# Side-chain changes in a minibinder against a Rhodobacterales muramidase

The target is a muramidase (phage lambda lysozyme) from Rhodobacterales.

Target sequence: MKIQTISLSLALAAAIAVFPEYSAAQSFGLDQMKKAGTAYSVDFGALPTAGKGSITLRTPTISSRSGGGKKSYFRPKTGSHAVRLRHLIGFAEASRDDYDSVQHGARTRPVKRPTQMTLAEIFIWIKATPGQPHAIGRYQFIPSTLRHLVRRAGIGTGTVFSPRLQDVLADLLLEDAGYSTFMAGQMSRRKFMHNLAGIWAGLPTSTGRSRYHGYAGNRATISWPFFETEVANIFGR

Starting binder sequence: SIEEHIKMIESLIPVLEEIIEQYKEPDPKRLRESGLSKEEFKKEVARDIIDTINGIIHEAKELIKAIKKAM

Backbone model:
């Protein structure tokens, strides 16, 4: 079947969707969710603390990362649904440095650990080091997403990029993925997972591929069956 | 830069070619793991194709802008 020539020409003519110049994962997912009409406000001081959950180490479900990452074992966490989901996302997105993760392709890393930097210092680092990836923290915030979330949350740039701040910003992205709608039973697990995969390049869609596969070195770091199993375990469905 | 846009397009072309083959001949392991019917799986693969094409279009537009600016 000879579809590649005709299909490519037709797609070139349909130039409605354009990938941003920055990492597409979080920016693309956020733009899609804005069109869905998701609206919320976040009082930074009113959010539950990430530390209310406990860590329970069990080996009944052990999974190795695949898709171009190093092998590691997933250890489920106890706590609220959001705590457990952020833990899964951190497993897919973060290096061993966790909240201090910097995208591995960054040639010039920050001189301080990310959790010891203010947002202003992070933005200075980004501006001073053009031409490299800048995804930062446990949830690998890219510059455009980080600026957008900080502005939307009304957070001053003198604020430290602490684990607590990173969790708050991640919860904004979870809500953009439809977290409340999913919790209310008004969104399927698969649809919620696809929305999450639109935000985080480390998460696959049901094809097993990152939505940003090959673009700027992005790859899914966990398999779809593992992702689905763990989401079902977290939410009991 | 001109060089960065060219390198990105070069890396995306073989990705697109592989995804097109998955549309024609779905990988049995991926189809099984998806939990989808063949028809539903091919719709999701088509989304992967569109996403990759949009990435190439974006880079091609940026490349053209960079070339025009250098002229």
């Amino acid at each position: 079947m000879k579809i590649q020539t005709i299909s490519l020409s037709l797609a070139l003519a349909a130039a409605i969707a354009v990938f941003p110049e920055y990492s597409a994962a979080q920016s693309f997912g956020l733009d899609q969710m804005k069109k869905a009409g998701t609206a919320y406000s976040v009082d930074f001081g009113a959010l539950p603390t990430a530390g209310k959950g406990s860590i329970t180490l069990r080996t009944p479900t052990i999974s190795s990362r695949s898709g171009g990452g190093k092998k590691s074992y997933f250890r489920p966490k106890t706590g609220s649904h959001a705590v457990r989901l952020r833990h899964l996302i951190g497993f897919a997105e973060a290096s061993r440095d966790d909240y201090d993760s910097v995208q591995h392709g960054a040639r010039t890393r920050p001189v301080k650990r990310p959790t010891q930097m203010t947002l202003a210092e992070i933005f200075i680092w980004i501006k001073a080091t053009p031409g490299q990836p800048h995804a930062i923290g446990r949830y690998q915030f890219i510059p455009s997403t980080l600026r957008h979330l900080v502005r939307r949350a009304g957070i001053g740039t003198g604020t430290v990029f602490s684990p607590r701040l990173q969790d708050v910003l991640a919860d904004l992205l979870l809500e953009d993925a439809g977290y409340s709608t999913f919790m209310a039973g008004q969104m399927s697990r698969r649809k919620f997972m696809h929305n999450l995969a639109g935000i985080w390049a480390g998460l696959p869609t049901s094809t097993g591929r990152s939505r940003y596969h090959g673009y700027a070195g992005n790859r899914a770091t966990i398999s779809w069956p593992f992702f689905e199993t763990e989401v079902a375990n977290i939410f009991g469905r | 830069s001109i060089e960065e846009h060219i390198k990105m397009i070069e890396s995306l072309i073989p990705v697109l070619e592989e995804i097109i083959e998955q549309y024609k001949e779905p990988d049995p392991k991926r189809l099984r793991e998806s939990g989808l019917s063949k028809e539903e799986f091919k719709k999701e693969v088509a989304r992967d194709i569109i996403d990759t094409i949009n990435g190439i279009i974006h880079e091609a537009k940026e490349l053209i802008k960079a070339i025009k600016k250098a002229m």

All structures and binding outcomes described here are computed predictions, and none comes from an experiment.

## Contacts with target Arg211 and Arg190

Changing binder Asp51 to Asn is strongly disfavored by the calculation relative to the template, meaning the best design so far, here the starting binder. Asp51, in helix 3, forms a salt bridge with target Arg211, and the mutant cannot be placed reliably on the target. Asn is similar in size but neutral, which suggests that the charge matters.

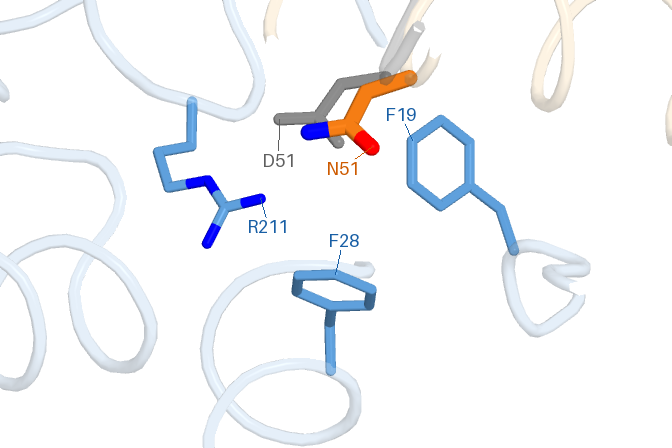
Binder Asp51 to Asn near target Arg211, with the old side chain gray, the new one orange and target residues blue. In every panel, a dashed line is a polar contact in that particular model; only those that persist from model to model count as bonds in the text.

Leu36 to Gln, in a binder loop, is predicted to impair binding severely. The leucine rests against target Arg190, whereas the mutant has no dependable binding mode. A polar amide may suit the hydrocarbon stem of an arginine less well.

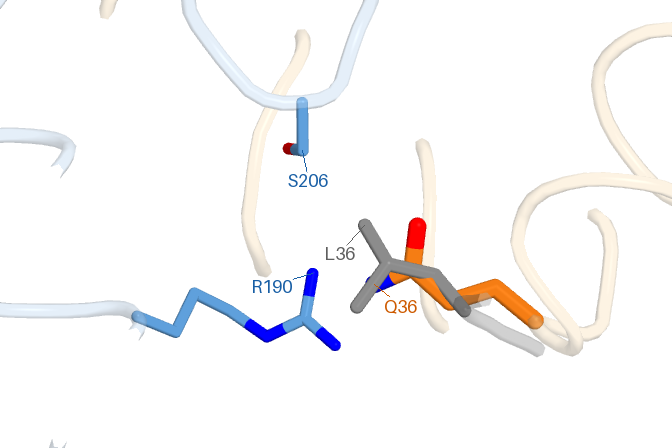
Binder Leu36 to Gln, with target Arg190 and Ser206.

## Along helices 3 and 1

With Glu62 changed to Lys, the binder is much less likely to bind, by the model. Glu62, in helix 3, has no persistent target contact, so no direct interaction explains why the mutant's placement becomes uncertain. Added positive charge may be unwelcome near an arginine-rich site.

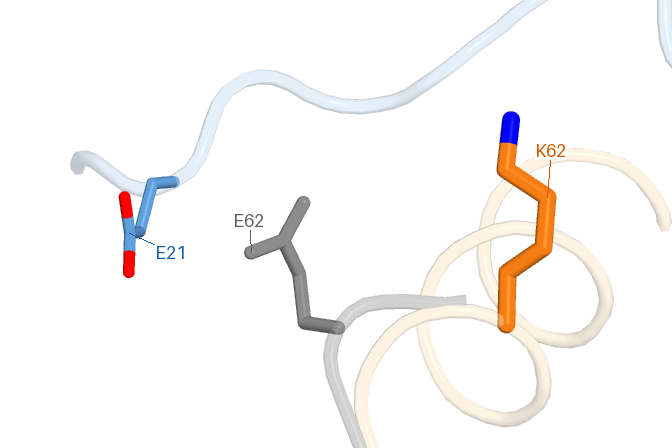
Binder Glu62 to Lys, with target Glu21.

Ile53 to Tyr, also in helix 3, is predicted to be very damaging. The isoleucine only grazes target Leu8, and the model finds no convincing arrangement for the mutant. The bulkier ring might disturb the binder's own helix packing.

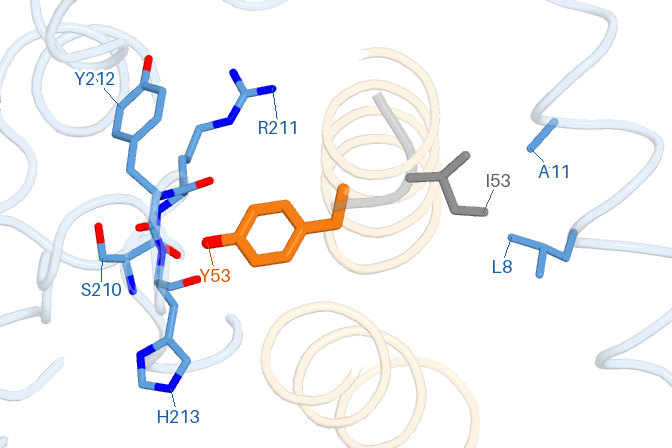
Binder Ile53 to Tyr, with target Leu8, Ala11 and Ser210 through His213.

The calculation heavily disfavors Ile19 to Val in helix 1. Ile19 lies against target Arg209, and with valine the complex is no longer well defined. Valine is one carbon smaller and may not reach the arginine as effectively.

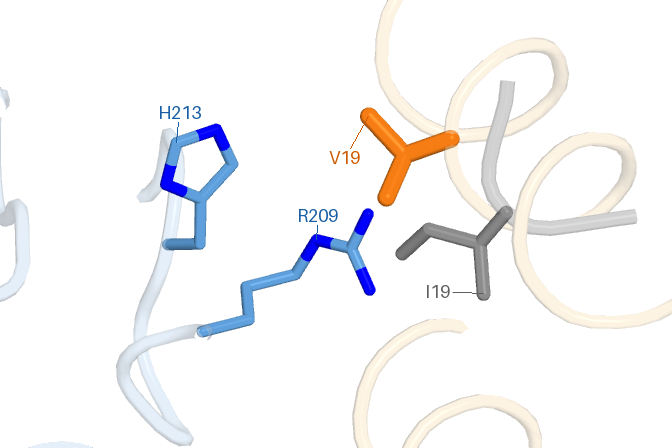
Binder Ile19 to Val, with target Arg209 and His213.

Ile57 to Leu, in helix 3, is predicted to improve binding greatly. Neither residue holds a lasting contact with the target, but the binder repositions: its Gln22 gains a hydrogen bond to target Arg209, while its Val15 leaves target His213. The effect appears indirect, perhaps because leucine fits the helical bundle differently. This mutant becomes the template.

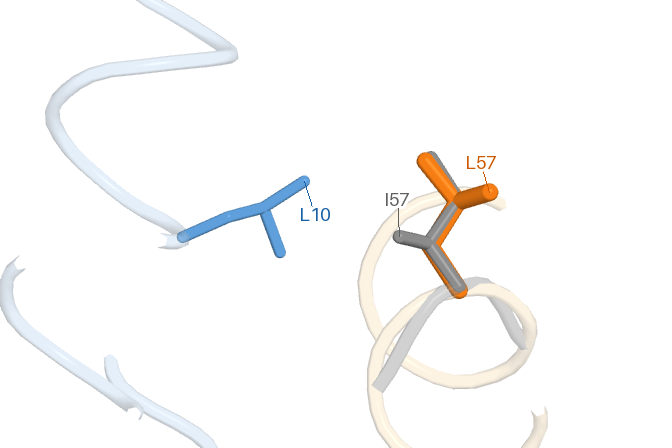
Binder Ile57 to Leu, with target Leu10.

Changing Ile50 to Asp in the same helix is predicted to destabilize the complex markedly. Position 50 has no consistent target contact in either form. As the binder moves, its His58 meets target Val18, but its Asp48 and Glu59 lose their packing against target Arg209 and Tyr215, respectively. A charge at a probably inward-facing position could distort the helix that carries both residues.

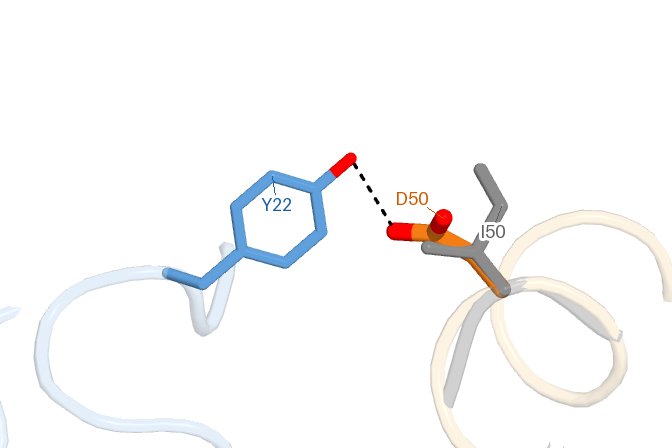
Binder Ile50 to Asp, with target Tyr22.

## Around target Thr207 and Arg209

A mutant combining Arg30 to Tyr with Val45 to Ser is far less likely to bind, by the model. Binder Arg30, in helix 2, hydrogen-bonds to the backbone of target Thr207 and lies against Arg209 despite their like charges. Binder Val45, in helix 3, merely brushes Thr207. The mutant has no reliable placement, and although losing the arginine's contacts is a plausible cause, neither change is tested alone.

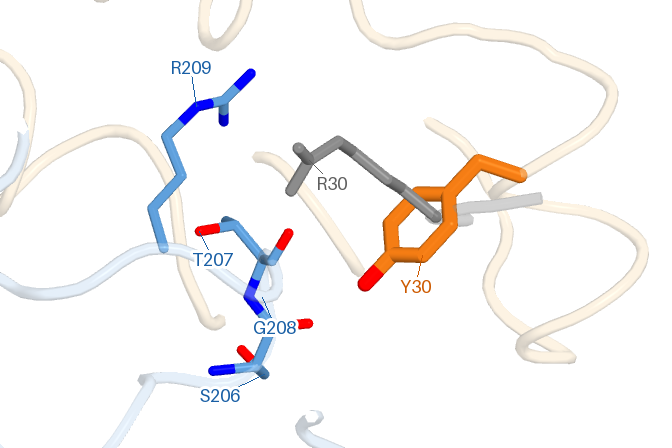
Binder Arg30 to Tyr, with target Ser206 through Arg209.

Tyr23 to Leu, in helix 1, is strongly disfavored by the calculation. Tyr23 makes no sustained target contact, yet the model cannot settle on a complex without it. The contacts offer no explanation, though the ring may support neighboring binder side chains.

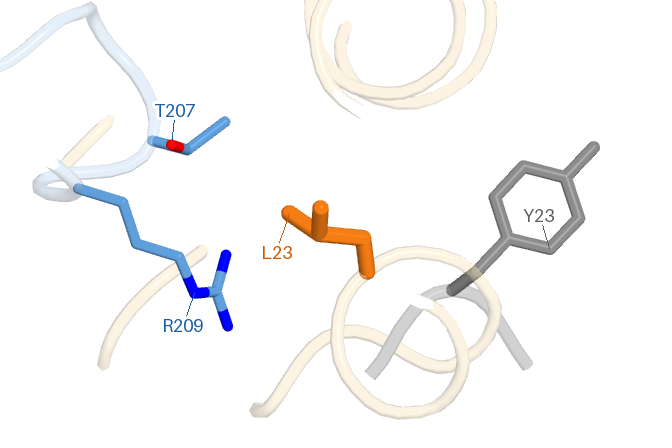
Binder Tyr23 to Leu, with target Thr207 and Arg209.

Together, Val45 to Pro and Asp51 to Asn are predicted to be highly damaging. The slight contact with target Thr207 and the salt bridge to Arg211 give way to an uncertain binding mode. Proline tends to break helices, but Asn51 alone was already strongly disfavored in the starting binder, so the proline's share is unknown.

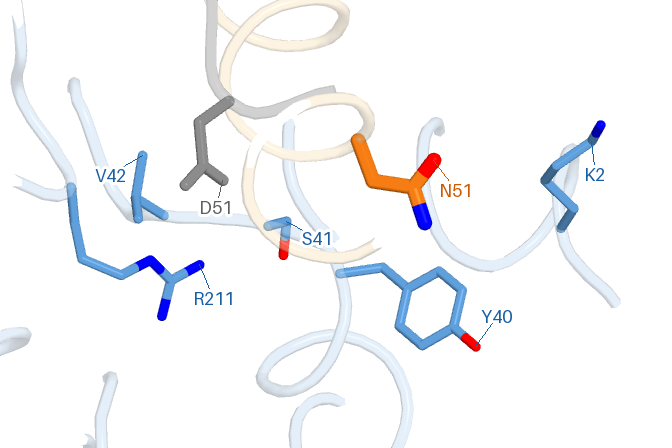
Binder Asp51 to Asn, with target Arg211, Lys2 and Tyr40 through Val42.

## The surface around target Tyr215

Glu4 to Asn with Leu12 to Ala, both in helix 1, is predicted to impair binding greatly. Glu4 has no regular partner on the target, whereas Leu12 covers target Gly214 and Tyr215. The mutant cannot be positioned with confidence. Lost hydrophobic contact at position 12 is the likelier reason, although the two changes are not separated.

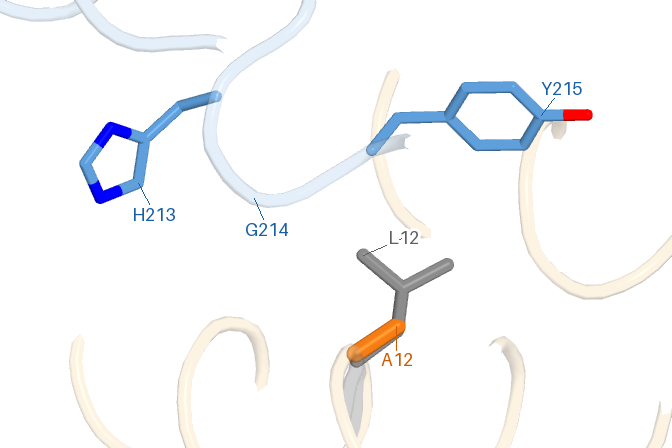
Binder Leu12 to Ala, with target His213, Gly214 and Tyr215.

Gly55 to Phe with His58 to Tyr, both in helix 3, is predicted to stabilize the complex. Gly55 only skims target Phe44 and Tyr215, while Phe55 sits against Phe19, Tyr212 and Tyr215. At position 58, the histidine's contact with target Phe44 is replaced by a light touch on Tyr215. The binder shifts, and its Asp48 stops packing against target Arg209. Filling an aromatic patch with Phe55 could explain the gain, but neither change can be credited alone. Both enter the template.

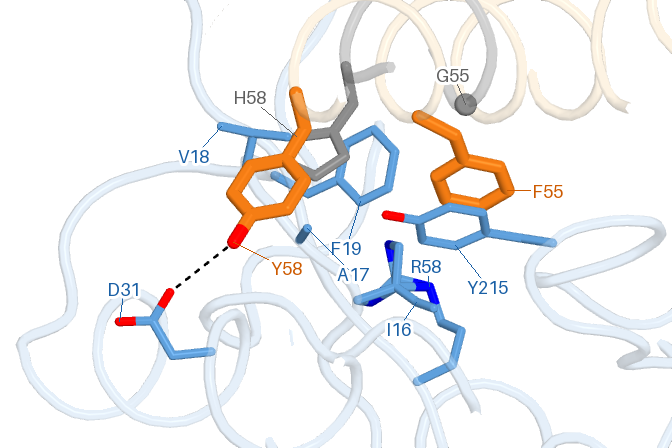
Binder Gly55 to Phe and His58 to Tyr, with target residues including Phe19 and Tyr215.

## The Arg209 loop and the edges of the site

Gln22 to Glu, in helix 1, is predicted to be advantageous. The hydrogen bond to target Arg209 becomes a salt bridge, plausibly because glutamate adds a complementary charge at the same reach. In the adjusted complex, binder Asp48 no longer packs against target Thr207, though it keeps its hydrogen bond there. Glu22 is carried forward.

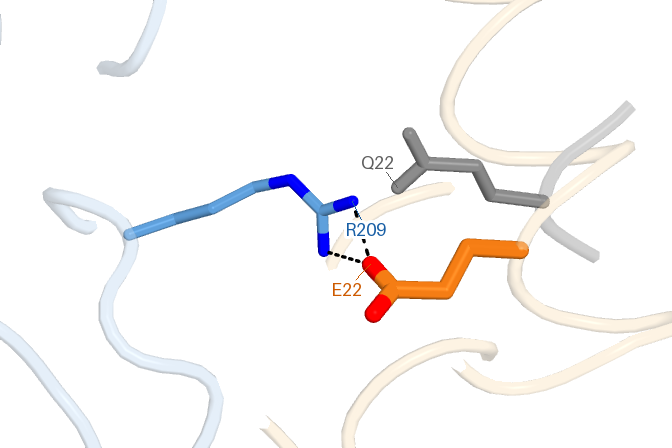
Binder Gln22 to Glu, with target Arg209.

The model rates a mutant with Leu36 to Gln and Glu59 to Leu as much less likely to bind. Gln36 still touches target Arg190 and adds a hydrogen bond to Ser206. Leu59, in helix 3, stays against target Tyr215 but cannot make the glutamate's hydrogen bond to it. The binder also moves, restoring Asp48 packing on target Thr207 and drawing Arg30 off target Arg209. Gln36 alone was strongly disfavored earlier, so the decline cannot be assigned to the lost hydrogen bond.

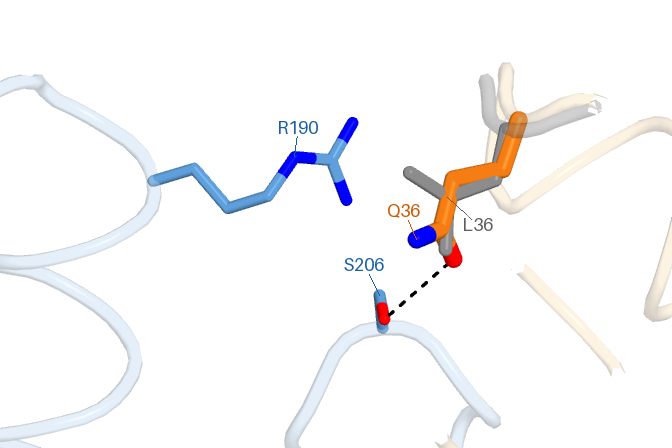
Binder Leu36 to Gln, with target Arg190 and Ser206.

Met71 to Glu, at the binder's C-terminus, is predicted to be tolerated, with no clear gain or loss. Although the binder's position shifts, neither side chain engages the target consistently. The template keeps Met71.

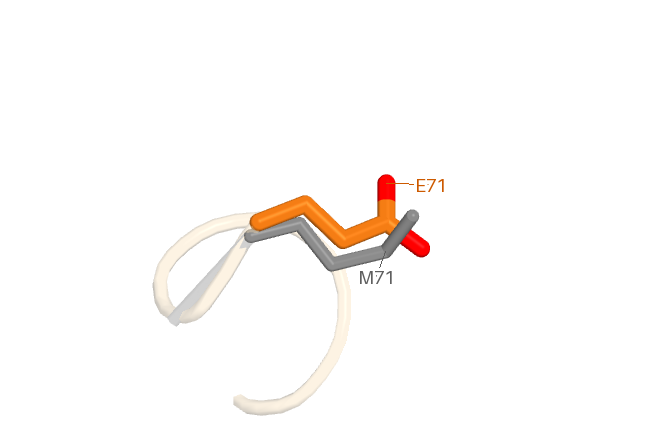
Binder Met71 to Glu, with no target residue near enough to be drawn.

Glu22 to Asp leaves predicted binding essentially unchanged. The shorter acid preserves the salt bridge to target Arg209 and also lies against it. With the accompanying shift, binder Asp48 regains packing on target Thr207 and binder Arg30 loses its packing on Arg209. Charge thus seems to matter more than length at position 22, where Glu is retained.

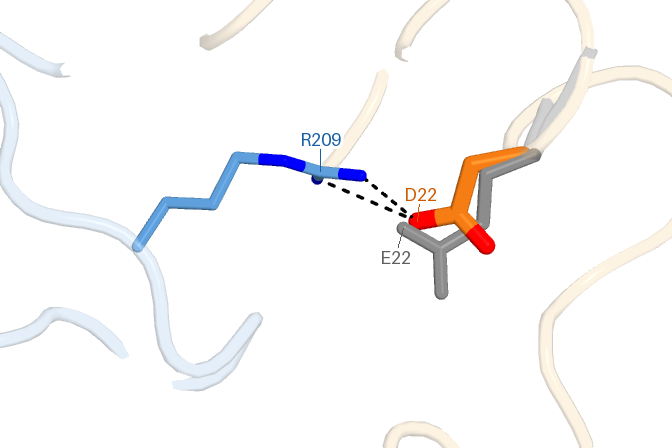
Binder Glu22 to Asp, with target Arg209.

Phe41 to Leu, in helix 3, is disfavored by the calculation. Both side chains contact target Thr207, but the binder shifts and its Arg30 ceases to pack against target Arg209. That loss also accompanies the tolerated Asp22, so it is an incomplete explanation. The broader ring may simply fill this space better, and Phe41 stays.

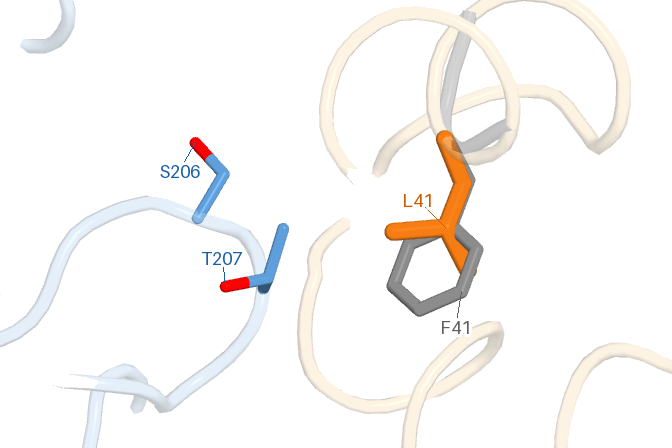
Binder Phe41 to Leu, with target Ser206 and Thr207.

## What the predictions favor at this site

The best design overall carries Gln22 to Glu, Gly55 to Phe, Ile57 to Leu and His58 to Tyr. By the model, it is far more likely to bind than the starting binder, and its interface is predicted with confidence.

Final binder sequence: SIEEHIKMIESLIPVLEEIIEEYKEPDPKRLRESGLSKEEFKKEVARDIIDTINFILYEAKELIKAIKKAM

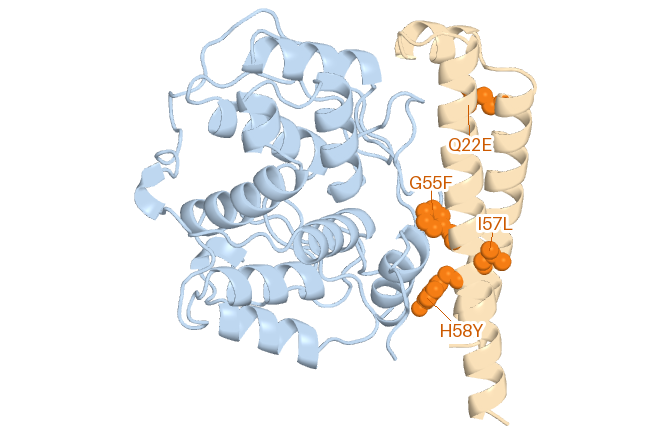
The final complex, with the target pale blue, the binder pale orange and side chains that differ from the start as orange spheres.

The predictions favor acidic side chains facing the arginines of the target's loop. Binder Glu22, or about equally Asp22, joins Asp48 in pairing with target Arg209, while Asp51 pairs with Arg211. Target Thr207 is held by hydrogen bonds from binder Arg30 and Asp48 and by the ring of Phe41.

Hydrophobic side chains supply much of the remaining interface. Binder Ile19 and Leu36 rest on target Arg209 and Arg190, respectively. Binder Met8, Leu12 and Phe55 gather around target Tyr215, with Glu59 adding a hydrogen bond, although the evidence for positions 12, 55, 58 and 59 comes only from paired changes.

The calculations argue against neutralizing binder Asp51, shrinking Ile19 or Phe41, or putting Gln at 36. Positions with little direct contact also matter: Leu is favored over Ile at 57, while Leu at 23, Asp at 50, Tyr at 53 and Lys at 62 are all predicted to impair binding severely.